Interviewer: How does a nanobody grip a surface where greasy side chains and exposed backbone lie between charged residues? That is the problem posed by this thioredoxin family protein from Pseudomonadota.

The target sequence is: MTVVPALRLMSRKACCLCEDAEIVLADFVAQERCTLEVLDVDQDVVLAARYGMDVPVLLIKQQVQLMHRIEQEDIELLLT

The starting nanobody is: EVQLVESGGGLVQAGGSLRLSCVASGIIDGLNNMAWYRQPPGNERDWVATIYPGRTDYADSVKGRFTVSRDNAKNTLYLQMNSLEPEDTATYYCWDMGNEIWGQGTLVTVSS

Structure prediction before any mutation:
């Protein structure tokens, strides 16, 4: 059984870049190349303060990997 | 253990240029995954640019006017600012994404 990276995406509603990132990441989840947890920063004052100005923010193991514009090529490089 | 020190700020007339430096000490992975932010007086910190391996992203408000570069031999990240406008007045900070470490900032004032 292959262990795949667990990704977390800091997101918010009515955010076009966040929606774009979620669409891209969904493809990689469907391919079973990662798992994804999407968190709405507006549901947690700590997350809103820390990431809210920069959403979408993508993390692995609590480390920020990508921000703002997240495209398929970026995820391919991250996961390879 | 990682420290970032910005310099190069100052007073400049609108239309002018300025180059900011961010010297990193400690272990920085090739000066990748770093960003520039700015905080205008009395306002929230705004994202300016992020440098990744092989790609640099810019905020729409600075695209075409600002350029990020680096000199790995000097552990220095640069922000070249051209065609400066009064609304570019701010304290500029560099930020290391992986460690989430900020520099102390350097003030840029653009006069009309």
């Amino acid at each position: 059984m292959t262990v795949v990276p667990a990704l977390r995406l800091m997101s918010r509603k009515a955010c076009c870049l966040c929606e774009d990132a979620e669409i891209v990441l969904a493809d990689f989840v469907a391919q079973e190349r990662c798992t994804l947890e999407v968190l709405d920063v507006d549901q947690d004052v700590v997350l809103a303060a820390r990431y809210g100005m920069d959403v979408p923010v993508l993390l692995i193991k609590q480390q920020v990997q990508l921000m703002h514009r997240i495209e398929q090529e970026d995820i391919e490089l991250l996961l390879t | 253990e990682v420290q970032l020190v910005e310099s190069g700020g100052g007073l400049v007339q609108a239309g002018g240029s300025l180059r900011l430096s961010c010297v990193a000490s400690g272990i920085i992975d090739g000066l990748n995954n770093m960003a520039w932010y700015r905080q205008p007086p009395g306002n929230e910190r705004d994202w300016v640019a992020t440098i990744y391996p092989g790609r640099t992203d810019y905020a729409d408000s600075v695209k075409g006017r600002f350029t990020v570069s680096r000199d790995n031999a000097k552990n220095t990240l640069y922000l070249q600012m051209n065609s400066l406008e009064p609304e570019d007045t701010a304290t500029y900070y560099c930020w290391d994404m992986g460690n989430e470490i900020w520099g102390q900032g350097t003030l840029v004032t653009v006069s009309s």

Designer: All the structures and binding effects here are computed, not measured. Numbering runs sequentially along each chain, without an antibody scheme.

The site centres on a target strand carrying V64, Q65, L66 and M67. From CDR3, binder M97 lies against V64, Q65 and M67, and binder W95 against M67. From CDR2, binder Y52 rests on L66 and hydrogen-bonds to the M67 backbone. Around them, binder R55 pairs with target D74, and binder E100 with target R50. In the framework, Y37 meets target D54, and W47 meets target H68.

Interviewer: Take that as the template, the best design so far, and call mutations by their binder positions. What does T50H+Y52F+G98V do?

Designer: It comes out far behind in the prediction, with no reliable binding arrangement. In the template, T50 grazes target M67 and G98 grazes target Q63, and both grow bulkier here. Phenylalanine keeps the ring at 52 but lacks the hydroxyl, a likely partner for the target backbone. Any of these mutations could be responsible.

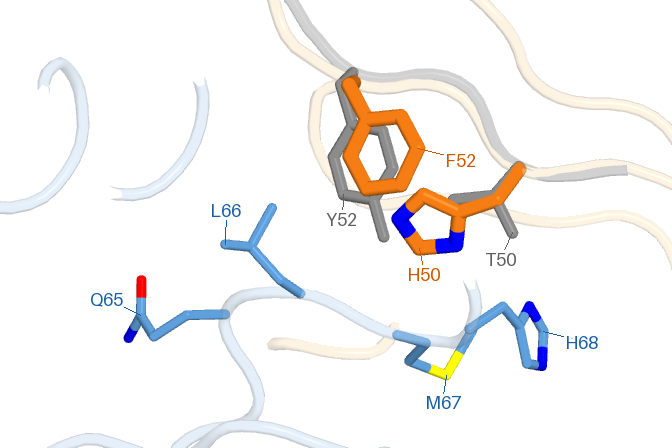
Y52F and T50H laid onto the template's pose near target Q65, L66, M67 and H68, with old side chains gray, new ones orange and target residues blue. These views use one predicted model apiece and draw its polar contacts as dashes; the text counts only contacts that most of the models share.

Interviewer: And T50G+R55D+G98N?

Designer: The modelled interaction gets much weaker, and the nanobody has no dependable placement. R55 normally forms a salt bridge with target D74 and a hydrogen bond to the target R69 backbone. Aspartate would put like charges together, a plausible cost, though the mutations at 50 and 98 may contribute.

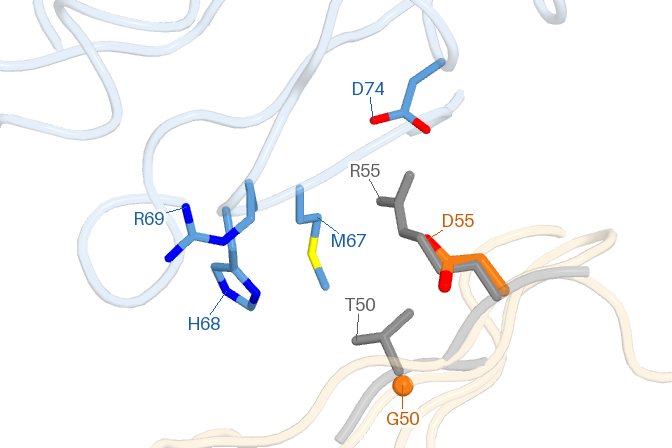
R55D and T50G laid onto the template's pose, with target M67, H68, R69 and D74.

Interviewer: What about G98D alone?

Designer: That variant falls far behind in the prediction. Glycine only brushes target Q63, yet with aspartate no convincing complex forms. Perhaps the loop needs glycine's backbone freedom, or has little room for a side chain.

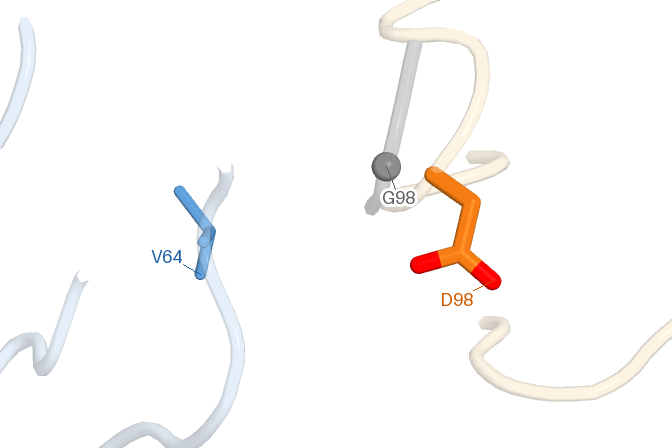
G98D laid onto the template's pose beside target V64.

Interviewer: How does Y52H fare?

Designer: Its modelled interaction is much weaker, and its placement uncertain. Histidine is aromatic and can hydrogen-bond, but it is shorter and more polar than tyrosine. It may be unable to cover target L66 while reaching the target M67 backbone.

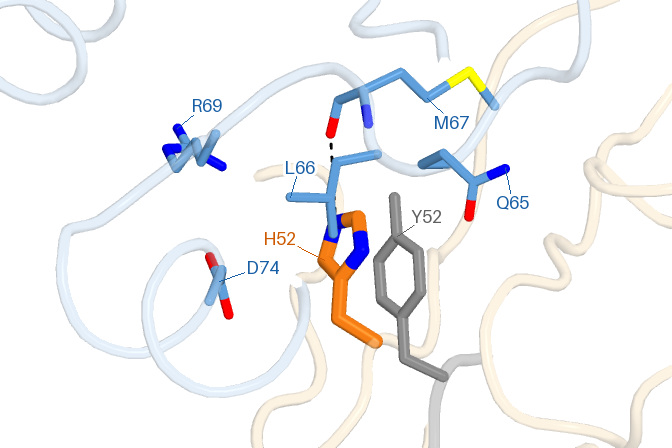
Y52H with target Q65, L66, M67, R69 and D74.

Interviewer: What happens with D57N, in the same loop?

Designer: It lands far behind in the prediction, without a trustworthy pose. D57 makes only glancing contact with target R69, so the contacts hardly explain this. Asparagine keeps the shape and removes the charge, which suggests a longer-range attraction to that arginine, or a role in holding CDR2.

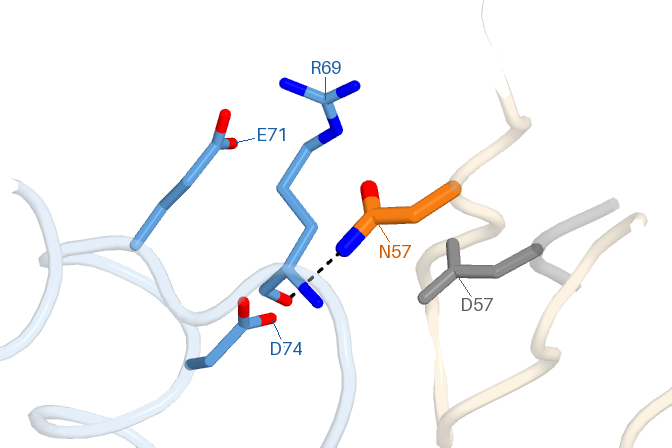
D57N with target R69, E71 and D74.

Interviewer: In CDR3, what does M97Q do?

Designer: The modelled interaction becomes far weaker, leaving the binding arrangement unresolved. Methionine lies across target V64, Q65 and M67. Glutamine has similar reach, but its amide would probably give up water for a largely greasy patch that offers little in return.

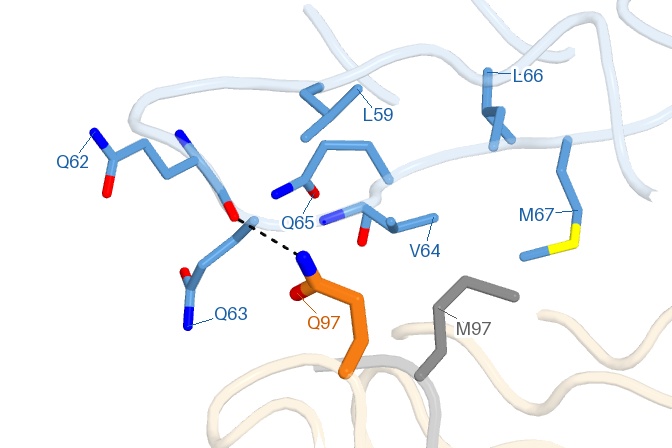
M97Q with target L59 and the stretch from Q62 to M67.

Interviewer: And W95I?

Designer: Far behind in the prediction, with no settled pose. Tryptophan presents a broad face to target M67, and aromatic rings pair well with methionine's sulfur. Isoleucine is hydrophobic too, but presumably too small to fill that space.

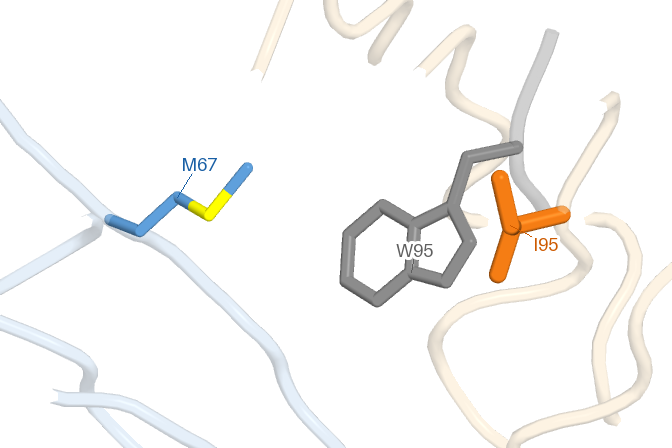
W95I beside target M67.

Interviewer: How about M97I?

Designer: The modelled interaction weakens greatly, and no reliable pose remains. Isoleucine keeps the greasy character that methionine brings to target V64 and M67, so hydrophobicity alone seems insufficient. Its branch next to the backbone may fit poorly or bend the loop.

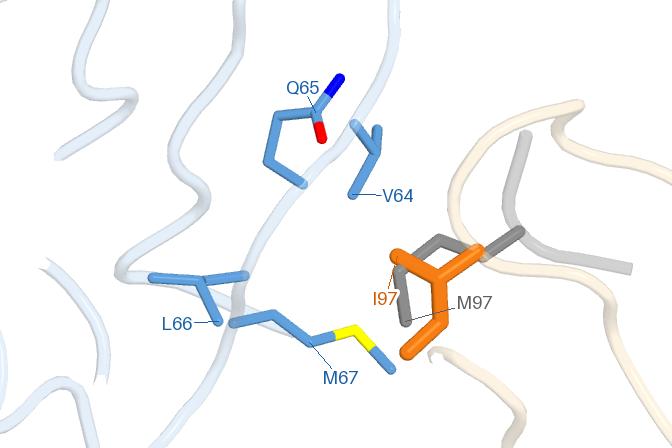
M97I with target V64, Q65, L66 and M67.

Interviewer: What comes of Y52H+R55P+M97I?

Designer: This variant finishes far behind in the prediction and cannot be placed with confidence. Two of its mutations already do that individually. Proline also removes the charge facing target D74 and constrains the binder backbone, but its own cost cannot be separated out.

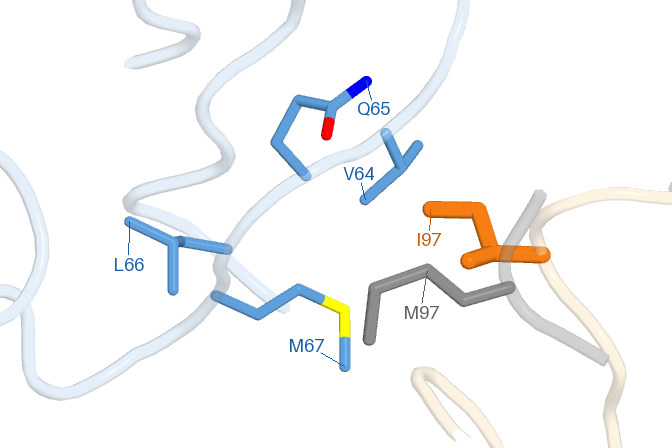
M97I from this variant laid onto the template's pose, with target V64 through M67.

Interviewer: And T50F+R55K+E100Y?

Designer: The modelled interaction gets much weaker, with no clear docking position. Tyrosine at 100 forfeits the salt bridge to target R50. Lysine at 55 keeps the charge but lacks arginine's spread of hydrogen-bond donors, and phenylalanine adds bulk near target M67. Each is a possible cause.

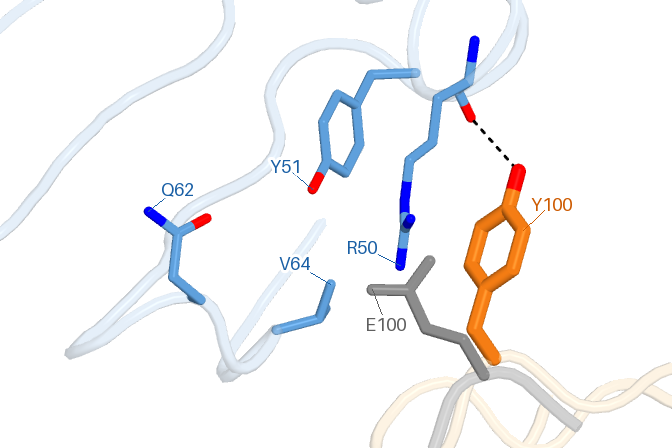
E100Y with target R50, Y51, Q62 and V64.

Interviewer: What does P53I+M97L+N99T give?

Designer: It comes out ahead in the prediction and becomes the template. Positions 53 and 99 make no lasting target contact before or after. L97 keeps methionine's contact with target V64 but lets go of Q65 and M67, while binder E100 gains packing against target Y51.

Leucine branches one carbon farther out than isoleucine, which may let it fit here. Replacing proline could also relax CDR2. Since the mutations arrive together, none can take the credit alone.

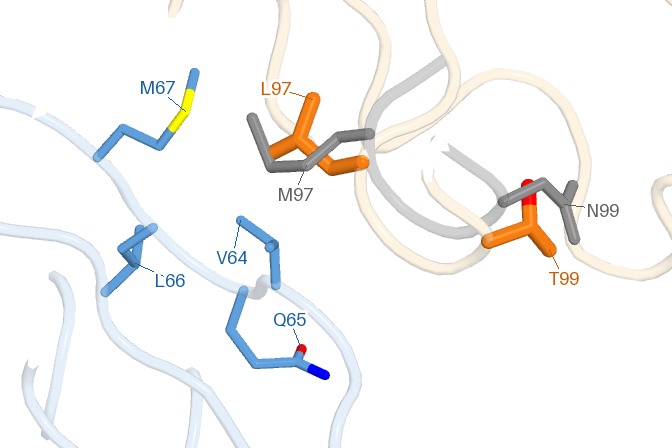
M97L and N99T with target V64, Q65, L66 and M67.

Interviewer: On that template, what does Y52I do?

Designer: The modelled interaction turns much weaker, and the pose becomes uncertain. Isoleucine could suit target L66, but its side chain cannot hydrogen-bond to the target M67 backbone. Together with histidine's result, this suggests the position needs both tyrosine's ring and its polar tip.

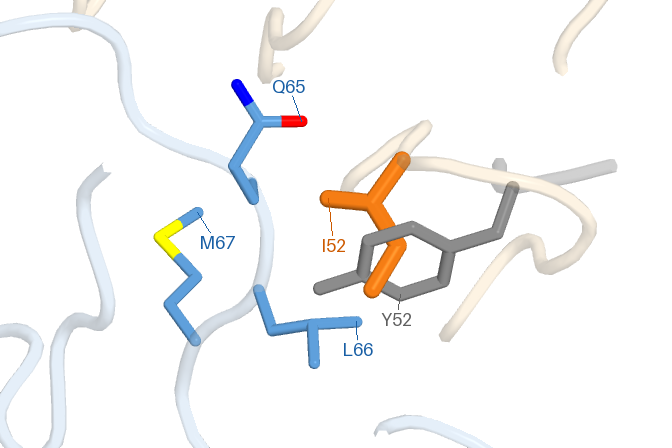
Y52I with target Q65, L66 and M67.

Interviewer: And D57N+L97Y+E100D?

Designer: It drops far behind in the prediction, lacking a credible pose. In this template, E100 pairs with target R50, hydrogen-bonds to target Y51, and lies against Y51 and V64. Aspartate may be too short for all that, and tyrosine may crowd leucine's place by V64. D57 has no persistent target contact now, but D57N was costly alone earlier, so the cause stays open.

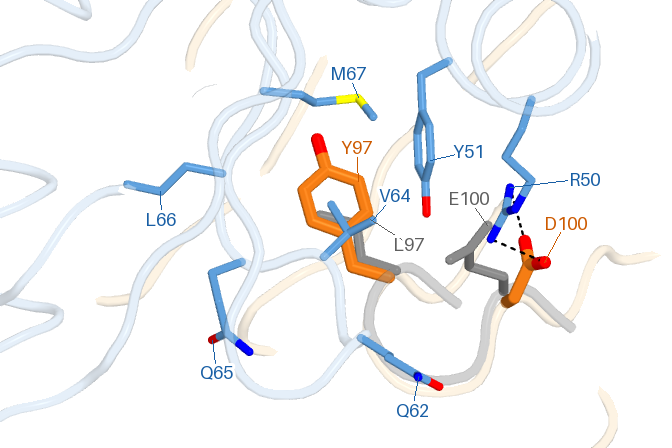
L97Y and E100D with target R50, Y51, Q62 and V64 through M67.

Interviewer: What about G54R?

Designer: The modelled interaction gets stronger, and this variant is now the template. Glycine has no steady contact with the target, whereas arginine just reaches target L77. So light a touch explains little. Extra positive charge in the loop facing target D74 might help, although no new salt bridge appears.

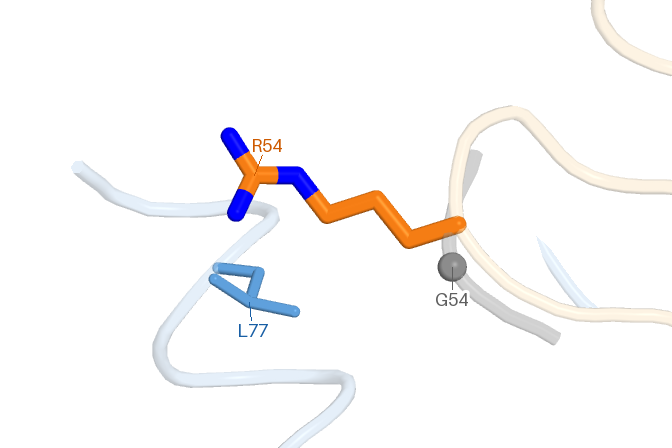
G54R beside target L77.

Interviewer: How does G98T do?

Designer: It comes out far behind in the prediction. Glycine skims target Q63 and V64, while threonine sits firmly against Q63, so closer contact need not mean a better design. Every variant so far that replaces this glycine fares badly, consistent with a need for its small size or flexibility.

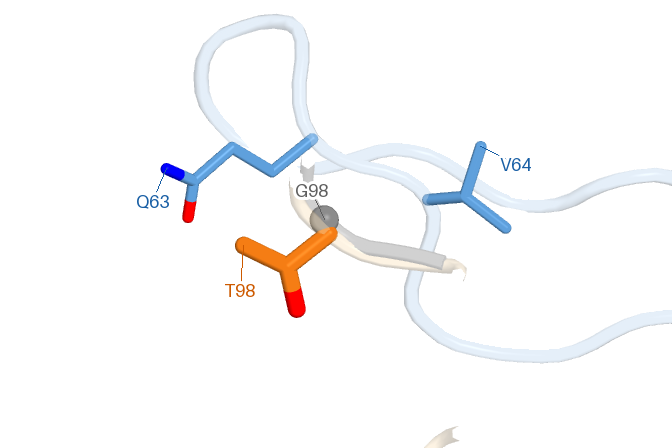
G98T with target Q63 and V64.

Interviewer: And R55D+G98L+E100R?

Designer: The modelled interaction is far weaker, with no dependable arrangement. Both salt bridges become potential repulsions: binder D55 would face target D74, and binder R100 would face target R50. The glycine at 98 is lost too, so the charge reversals cannot be judged separately.

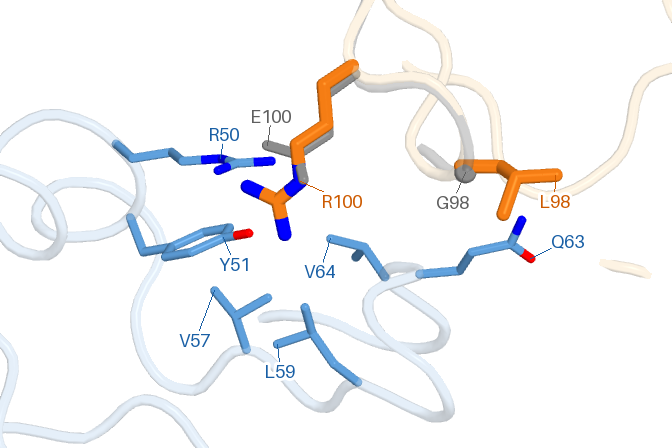
E100R and G98L laid onto the template's pose, with target R50, Y51, V57, L59, Q63 and V64.

Interviewer: What is the result of N33G+R55S+L97F?

Designer: Far behind in the prediction, and the nanobody finds no firm placement. N33, in CDR1, only brushes target Q65. Serine at 55 cannot supply arginine's charge or reach toward target D74, and phenylalanine may be too broad beside target V64. Their shares of the loss are unknown.

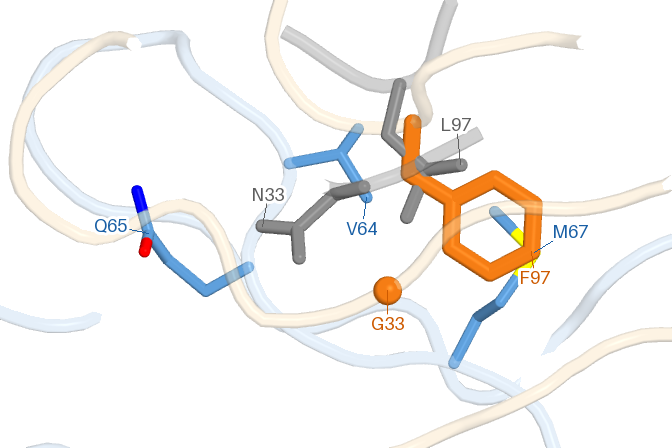
L97F and N33G with target V64, Q65 and M67.

Interviewer: Which design is best overall?

Designer: The one carrying P53I+G54R+M97L+N99T. It comes out far ahead of the start in the prediction, though its modelled interface is only moderately certain.

Its sequence is: EVQLVESGGGLVQAGGSLRLSCVASGIIDGLNNMAWYRQPPGNERDWVATIYIRRTDYADSVKGRFTVSRDNAKNTLYLQMNSLEPEDTATYYCWDLGTEIWGQGTLVTVSS

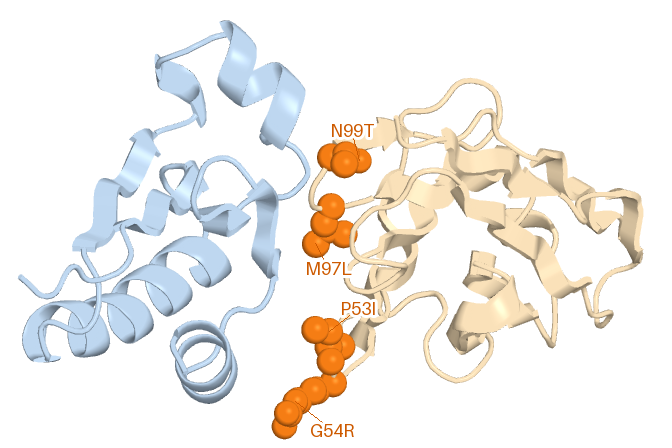
The whole final complex, with the target pale blue, the binder pale orange and side chains that differ from the start as orange spheres.

Interviewer: So what does this target want from a binder?

Designer: The predictions favor closely fitted side chains along the target strand: tyrosine at 52 for target L66 and the M67 backbone, tryptophan at 95 for target M67, and leucine, or the original methionine, at 97 for target V64.

On the flanks, they favor binder R55 opposite target D74, and binder E100 opposite target R50 and Y51, though those positions change only alongside other mutations. Binder Y37 and W47 keep their contacts with target D54 and H68, but no variant tests them. The predictions also favor keeping binder G98 and D57, despite their scant contact, and placing arginine at 54, with I53 and T99 carried along as part of a favorable set.

They disfavor smaller residues at 52 and 95, glutamine or isoleucine at 97, added side chains at 98 and loss of the charge at 57. With less certainty, they also disfavor aromatic rings at 97 and disturbing either salt bridge.